The starting design was an 86-residue helical minibinder that laid its second helix across the target, a co-chaperone DjlA N-terminal domain-containing protein from a Caldilineaceae bacterium.

Target: MTVHLRTPREAFAAVAWLVCSADKSGSSAEFRFLYEQVQELAIFQGCDRVEFQQLLGTTFSKLFQALPTGELTIPEDQVKSLIAEIRALLSPELQVEAYKMAEALAAVDTVCAVEATILARLRDGLAIDEARLMAL

Starting design: GSERRLLRRVRRLGRRLMKYSNNPGQVAYFLVIIKFKVRRKFRRRGEDADEILDEFLSDEIEDKLVEILREKGFDELIEYFEDRYA

The predicted pose of the binder on its target:
Amino acid sequence: MTVHLRTPREAFAAVAWLVCSADKSGSSAEFRFLYEQVQELAIFQGCDRVEFQQLLGTTFSKLFQALPTGELTIPEDQVKSLIAEIRALLSPELQVEAYKMAEALAAVDTVCAVEATILARLRDGLAIDEARLMAL
Amino acid sequence: GSERRLLRRVRRLGRRLMKYSNNPGQVAYFLVIIKFKVRRKFRRRGEDADEILDEFLSDEIEDKLVEILREKGFDELIEYFEDRYA
Repeated sequence: MTVHLRTPREAFAAVAWLVCSADKSGSSAEFRFLYEQVQELAIFQGCDRVEFQQLLGTTFSKLFQALPTGELTIPEDQVKSLIAEIRALLSPELQVEAYKMAEALAAVDTVCAVEATILARLRDGLAIDEARLMAL
Repeated sequence: GSERRLLRRVRRLGRRLMKYSNNPGQVAYFLVIIKFKVRRKFRRRGEDADEILDEFLSDEIEDKLVEILREKGFDELIEYFEDRYA
């Protein structure tokens, strides 16, 4: 599996895509919430709302095409491979920030079992533990 | 399967929308919103994929979406779609 993510911004979008693919509605309101979660990060300096929409549009389209399934559920090996690609693009600090964004997005509604599974995969693949979360 | 049919229909709509937009990233963003909404319906309702696709992307609905983009713009396109399928 290769999605060819190129930037930390794309890596953050891919994290959001994993959560949204689990069972979110994928609404413009959810994506606005997502922008508000990340807009203060240095990697998003200068990225306005329209540019963020473009980022999500192009990155999510790549993900839908590169990780096609005949099913509505993303296979576990593809999830793990995508998280490895994400990790390679992010500093240790940004790995924690991306996980916090995923957690906040999942919590917009009641977290379902599928979303909890995706969060667990992110914690494992980004090596997020309690000490790293509490250090911020 | 249902995912392939969704992708085919969304690609067709995307080509039509691109005639009236100079921002392919915003068109892609709108199509992503459609993809998530339809996929959620596939997961939750268990209905025939054709019935769900006709609910969201019948020829009449596609024509209306193209008309709104042409005459009003991208923000109104998203608003129309989300109000209809809230």

At the centre, binder Phe36 sat in a largely hydrophobic pocket formed by target Cys20, Ser21, Gly26, Phe31, Phe60 and Phe64. Binder Tyr29, Val32 and Ile33 covered the adjoining surface, while binder Asn23 and Glu82 hydrogen-bonded to target Gln54 and Ser28, respectively. All structures and outcomes here were computed, and no binding was measured.

## Step 1: Positions 23, 42 and 82

Asn23Ala, Phe42Ser and Glu82Asp gave much lower predicted affinity. Alanine lost the hydrogen bond to target Gln54, and serine only grazed target Leu72. Aspartate kept the bonds to target Ser28, suggesting that the other mutations cost more, though none was isolated.

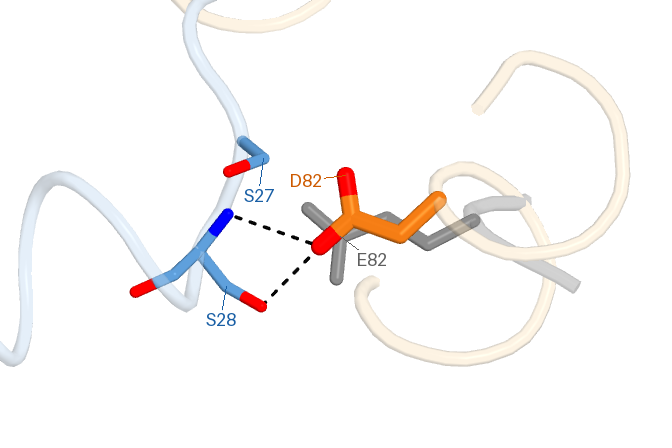
Glu82Asp beside target Ser27 and Ser28, with the old side chain gray, the new one orange and target residues blue. Here and below, any dashes link polar atoms that lie close in one sampled model; a bond that most other predictions lack is treated as absent in the text.

## Step 2: Positions 23, 42 and 44

The predicted effect of Asn23Lys, Phe42Tyr and Arg44Asn was negative. The hydrogen bond to target Gln54 went again, tyrosine did not hold against target Leu72, and neutral asparagine could not replace the salt bridge to target Asp23.

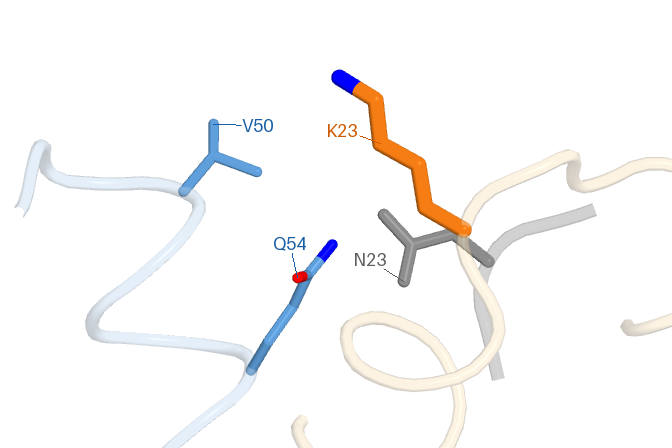
Asn23Lys with target Val50 and Gln54.

## Step 3: Positions 11, 29 and 36

With Arg11Lys, Tyr29Phe and Phe36Trp, the design was expected to be a much weaker binder. Binder position 11 was peripheral, and position 29 kept its partners. Tryptophan stayed in the pocket, reaching target Trp17 but leaving Phe31. The larger ring may have fitted poorly, but the contacts hardly explain so large a drop.

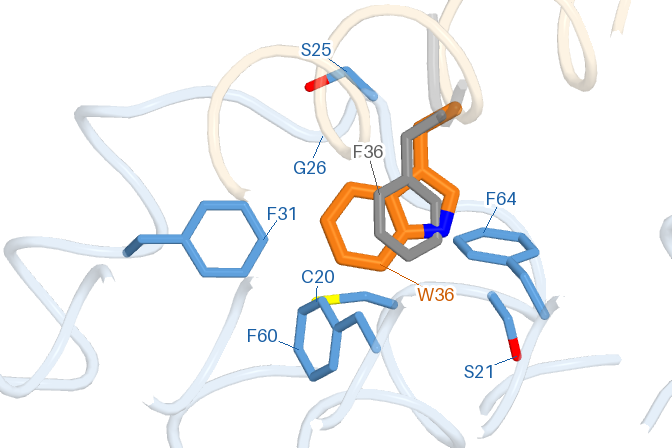
Phe36Trp among target Cys20, Phe31, Phe60 and Phe64.

## Step 4: Positions 36, 40 and 44

Phe36Pro, Arg40His and Arg44His had a strongly negative predicted effect, and the binder could not be placed reliably. Proline removed the pocket-filling ring and probably disturbed the helix, while histidine was an unlikely substitute in the salt bridge to target Asp23.

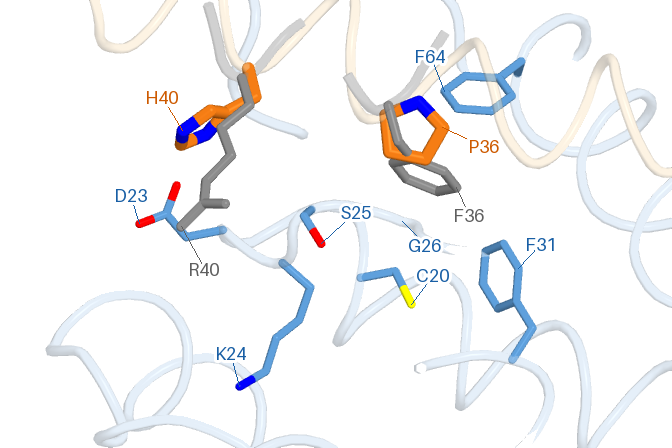
Phe36Pro and Arg40His laid onto the parent's pose, near target Asp23, Ser25 and Phe31.

## Step 5: Positions 35, 40 and 55

After Lys35Leu, Arg40Lys and Glu55Arg, predicted affinity was higher. Leucine kept the contact with target Phe64, plausibly suiting that ring better than charged lysine. Binder position 40, previously against target Ser25, now hydrogen-bonded to the backbone of target Asp23, while position 55 stayed off the interface. Target Leu72 exchanged its packing with binder Phe42 and Arg43 for contact with binder Glu3. No single mutation could be credited, and all three entered the parent sequence.

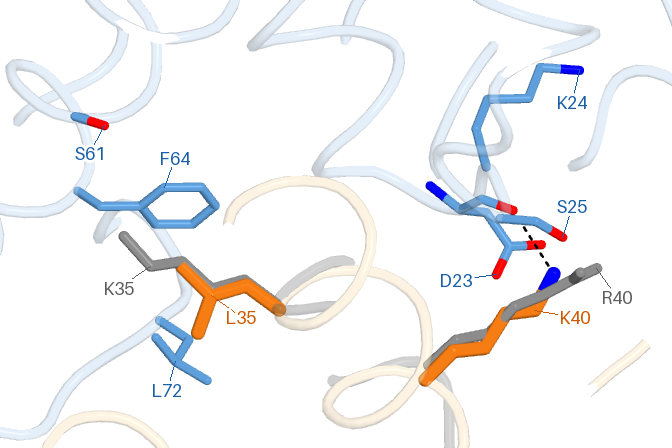
Arg40Lys and Lys35Leu with target Asp23, Ser25, Phe64 and Leu72.

## Step 6: Positions 6, 43 and 82

Leu6Thr, Arg43Gln and Glu82Gln lowered predicted affinity sharply. Binder Arg43 had been hydrogen-bonding to target Thr73 and the Ser21 backbone, whereas glutamine merely brushed target Ala22. Binder Gln82 shifted from target Ser28 to Gly26 and Ser27, and threonine lost a light touch on target Leu72. The broken polar anchors seem the likeliest cause.

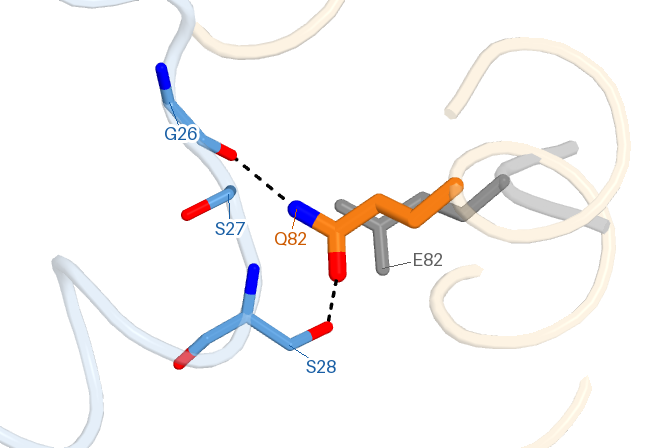
Glu82Gln beside target Gly26, Ser27 and Ser28.

## Step 7: Positions 3, 7 and 36

The Glu3Leu, Leu7Met and Phe36Glu variant was expected to be a far weaker binder. Binder Leu3 lay along the target's Gly70 to Leu72 loop, but Met7 lost its hold there. Binder Glu36 retained only target Gly26, consistent with a charged group being unwelcome among aromatic rings.

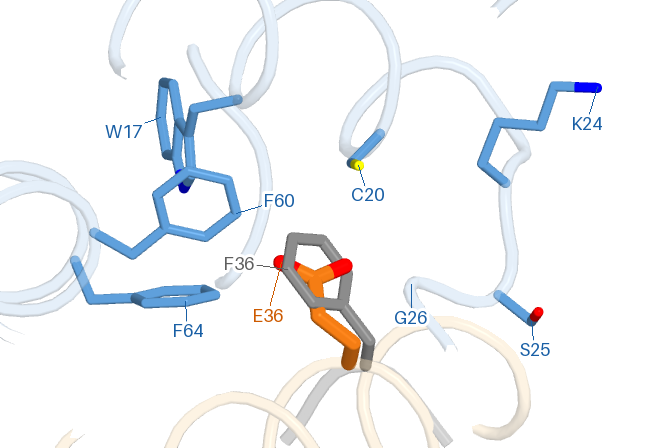
Phe36Glu with target Trp17, Gly26, Phe60 and Phe64.

## Step 8: Positions 25, 32 and 39

For Gly25Gln, Val32Tyr and Arg39Phe, the predicted effect was negative. Glutamine settled against target Gln54, and tyrosine extended from target Phe60 to Ser61 and Phe64. Phenylalanine, however, could not make arginine's hydrogen bonds to the backbone of target Ser21 and Leu72, and the added packing apparently did not compensate.

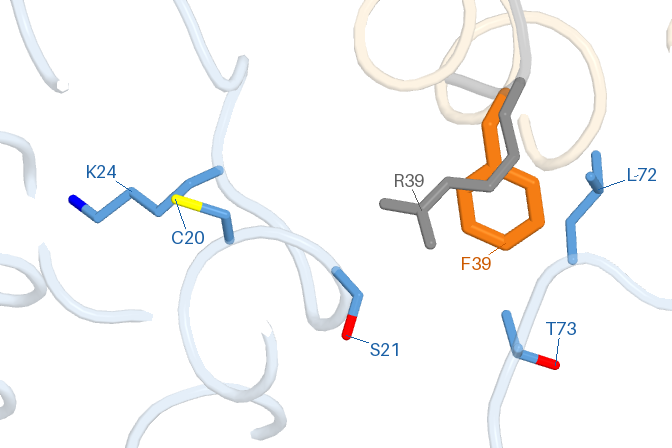
Arg39Phe near target Ser21, Leu72 and Thr73.

## Step 9: Positions 28, 36 and 82

Ala28Phe, Phe36Leu and Glu82Arg left predicted affinity much lower. Binder Phe28 added target Ser61 to its Gly57 contact, but leucine reached only Cys20 in the target's pocket, suggesting that hydrophobicity alone was insufficient there. Arginine also gave up the hydrogen bonds to target Ser28.

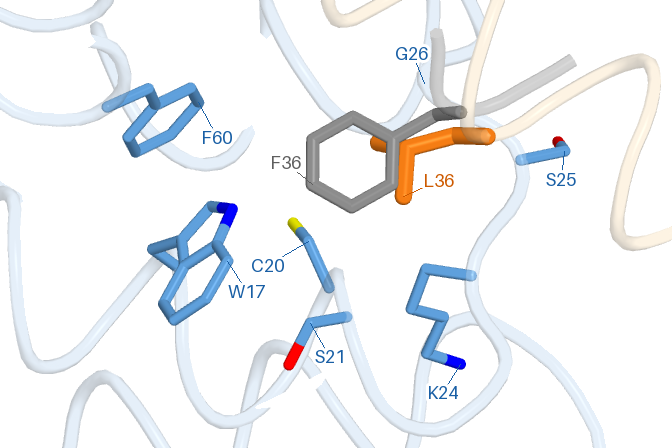
Phe36Leu with target Trp17, Cys20 and Phe60.

## Step 10: Positions 26, 39 and 82

Together, Gln26Met, Arg39Ser and Glu82Lys had a large negative predicted effect. No dependable arrangement emerged. The replaced side chains had all made hydrogen bonds, to target Gln53, Ser21, Leu72 and Ser28, so several anchors may have gone at once.

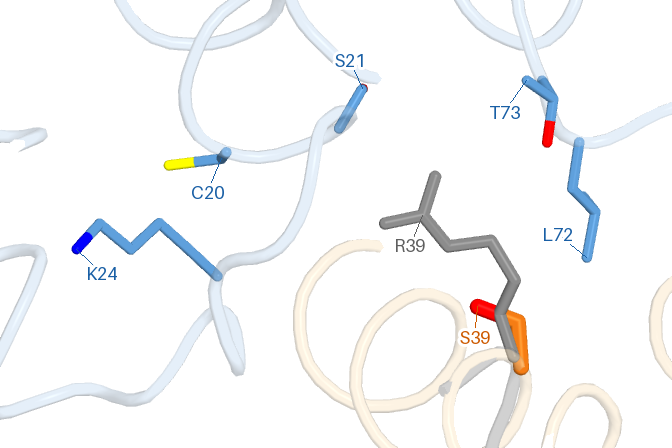
Arg39Ser superimposed on the parent's pose, beside target Ser21, Leu72 and Thr73.

## Step 11: Positions 29, 32 and 39

Tyr29Trp, Val32Leu and Arg39Leu were expected to make a much weaker binder, whose position on the target was uncertain. The larger side chains may have crowded target Phe31, Leu56 and Phe60, and leucine had no polar group to replace arginine's bonds to the target backbone.

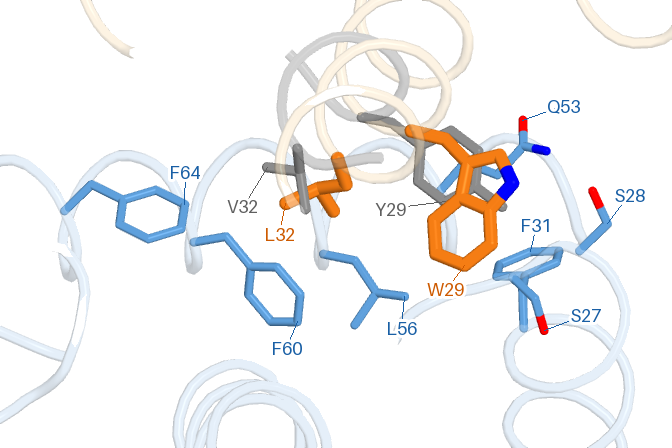
Tyr29Trp and Val32Leu with target Phe31, Gln53, Leu56 and Phe60.

## Step 12: Positions 29, 32 and 36

With Tyr29His, Val32Ile and Phe36Tyr, predicted affinity was far lower. The complex was too uncertain to yield contacts. These modest-looking changes all affected residues that had faced target Phe31 or Phe60, where a polar histidine or an extra hydroxyl could be costly to bury.

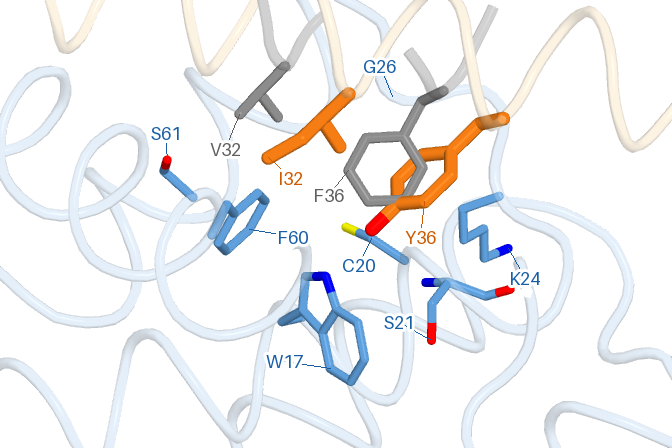
Phe36Tyr and Val32Ile near target Trp17, Cys20 and Phe60.

## Step 13: Positions 26, 36 and 39

The predicted effect of Gln26Val, Phe36Tyr and Arg39Phe was strongly negative, again without a trustworthy placement. Valine and phenylalanine lacked the hydrogen-bonding groups that had engaged target Gln53, Ser21 and Leu72, so tyrosine could not be blamed alone.

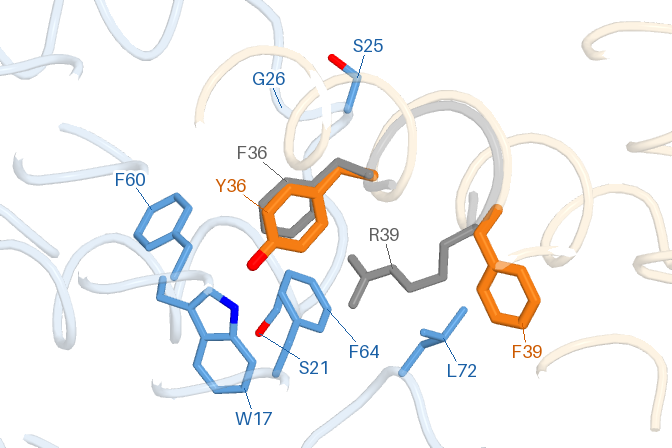
Phe36Tyr and Arg39Phe with target Ser21, Phe60, Phe64 and Leu72.

## Step 14: Positions 6, 26 and 82

Leu6Arg, Gln26Tyr and Glu82Lys produced a steep fall in predicted affinity. The binding geometry was unresolved. Reversing the charge that had faced target Ser28 was one plausible cause, alongside added bulk near target Val50 and a new charge near target Leu72.

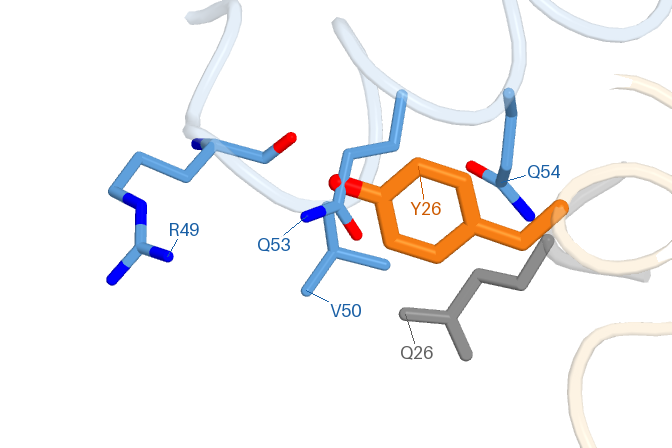
Gln26Tyr overlaid on the parent's pose, with target Arg49, Val50 and Gln53.

## Step 15: Positions 23, 26 and 32

Carrying Asn23Asp, Gln26Arg and Val32Ser, the design was expected to be a stronger binder. Each position kept its target partners: Gln54 for aspartate, Val50 and Gln53 for arginine, and Phe60 for serine. Binder Phe36 gained target Trp17 and Ser25 while losing Ser21, and binder Leu35 reached target Leu72. This resettling may have outweighed the new arginine's closeness to the like charge of target Arg49, though the contacts give no clear answer. All three mutations joined the parent sequence.

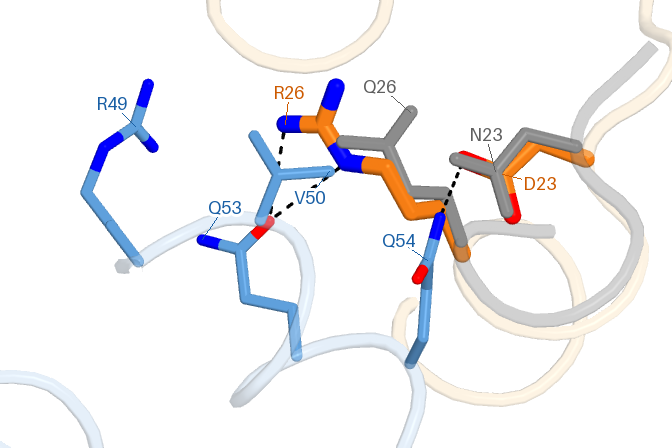
Gln26Arg and Asn23Asp beside target Arg49, Val50, Gln53 and Gln54.

## Step 16: Positions 25, 26 and 33

Gly25Asn, Arg26Asp and Ile33Ser gave much lower predicted affinity. Aspartate removed the like charge near target Arg49, but lost the packing against target Val50 and the bond to Gln53. Serine gave up isoleucine's contacts with target Ser28 and Phe31. New hydrogen bonds, from asparagine to target Thr58 and from serine to the target's Gly26 backbone, apparently fell short of replacing them.

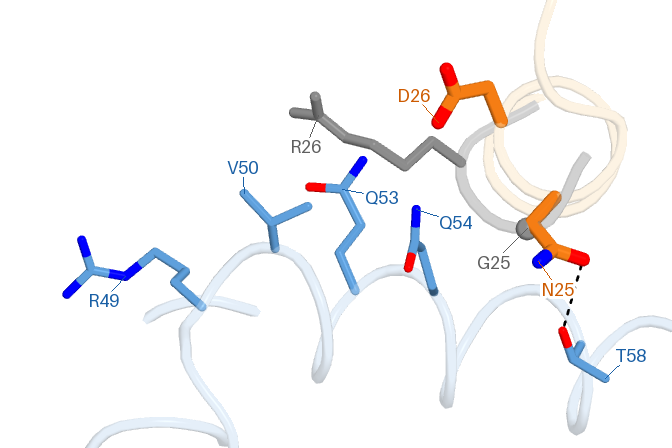
Gly25Asn and Arg26Asp with target Arg49, Val50, Gln53 and Thr58.

## What the target wants

The best design came from step 15 and was expected to be a stronger binder than the start. It carried Asn23Asp, Gln26Arg, Val32Ser, Lys35Leu, Arg40Lys and Glu55Arg.

Final design: GSERRLLRRVRRLGRRLMKYSNDPGRVAYFLSIILFKVRKKFRRRGEDADEILDRFLSDEIEDKLVEILREKGFDELIEYFEDRYA

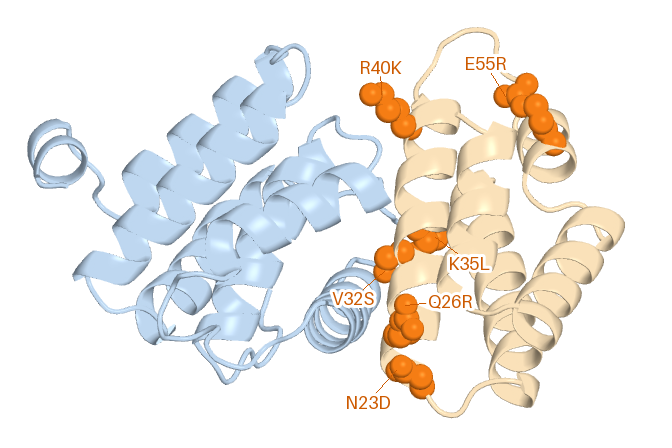
The final complex, with the target pale blue, the binder pale orange and side chains that differ from the start as orange spheres.

Because mutations always came in groups, preferences at single positions remain inferences. The predictions favor a binder core of Phe36 in the target's aromatic pocket, Tyr29 and Ile33 over target Phe31, and Leu35 against target Phe64. Binder position 32 appears best kept small, as valine or serine.

Around that core, they favor hydrogen bonding. Binder Arg39, Lys40 and Arg43 supply long donors for the target backbone around Cys20 to Asp23 and at Leu72, while binder Glu82 offers an acidic acceptor to target Ser28. Asparagine or aspartate at binder position 23 suits target Gln54, and a long polar side chain at binder position 26 reaches target Val50 and Gln53.

The predictions argue against replacing binder Phe36, even with another aromatic residue, putting a positive charge at position 82, or trading Arg39 for a short or hydrophobic side chain. Extra contacts at the rim did not rescue variants that gave up these features.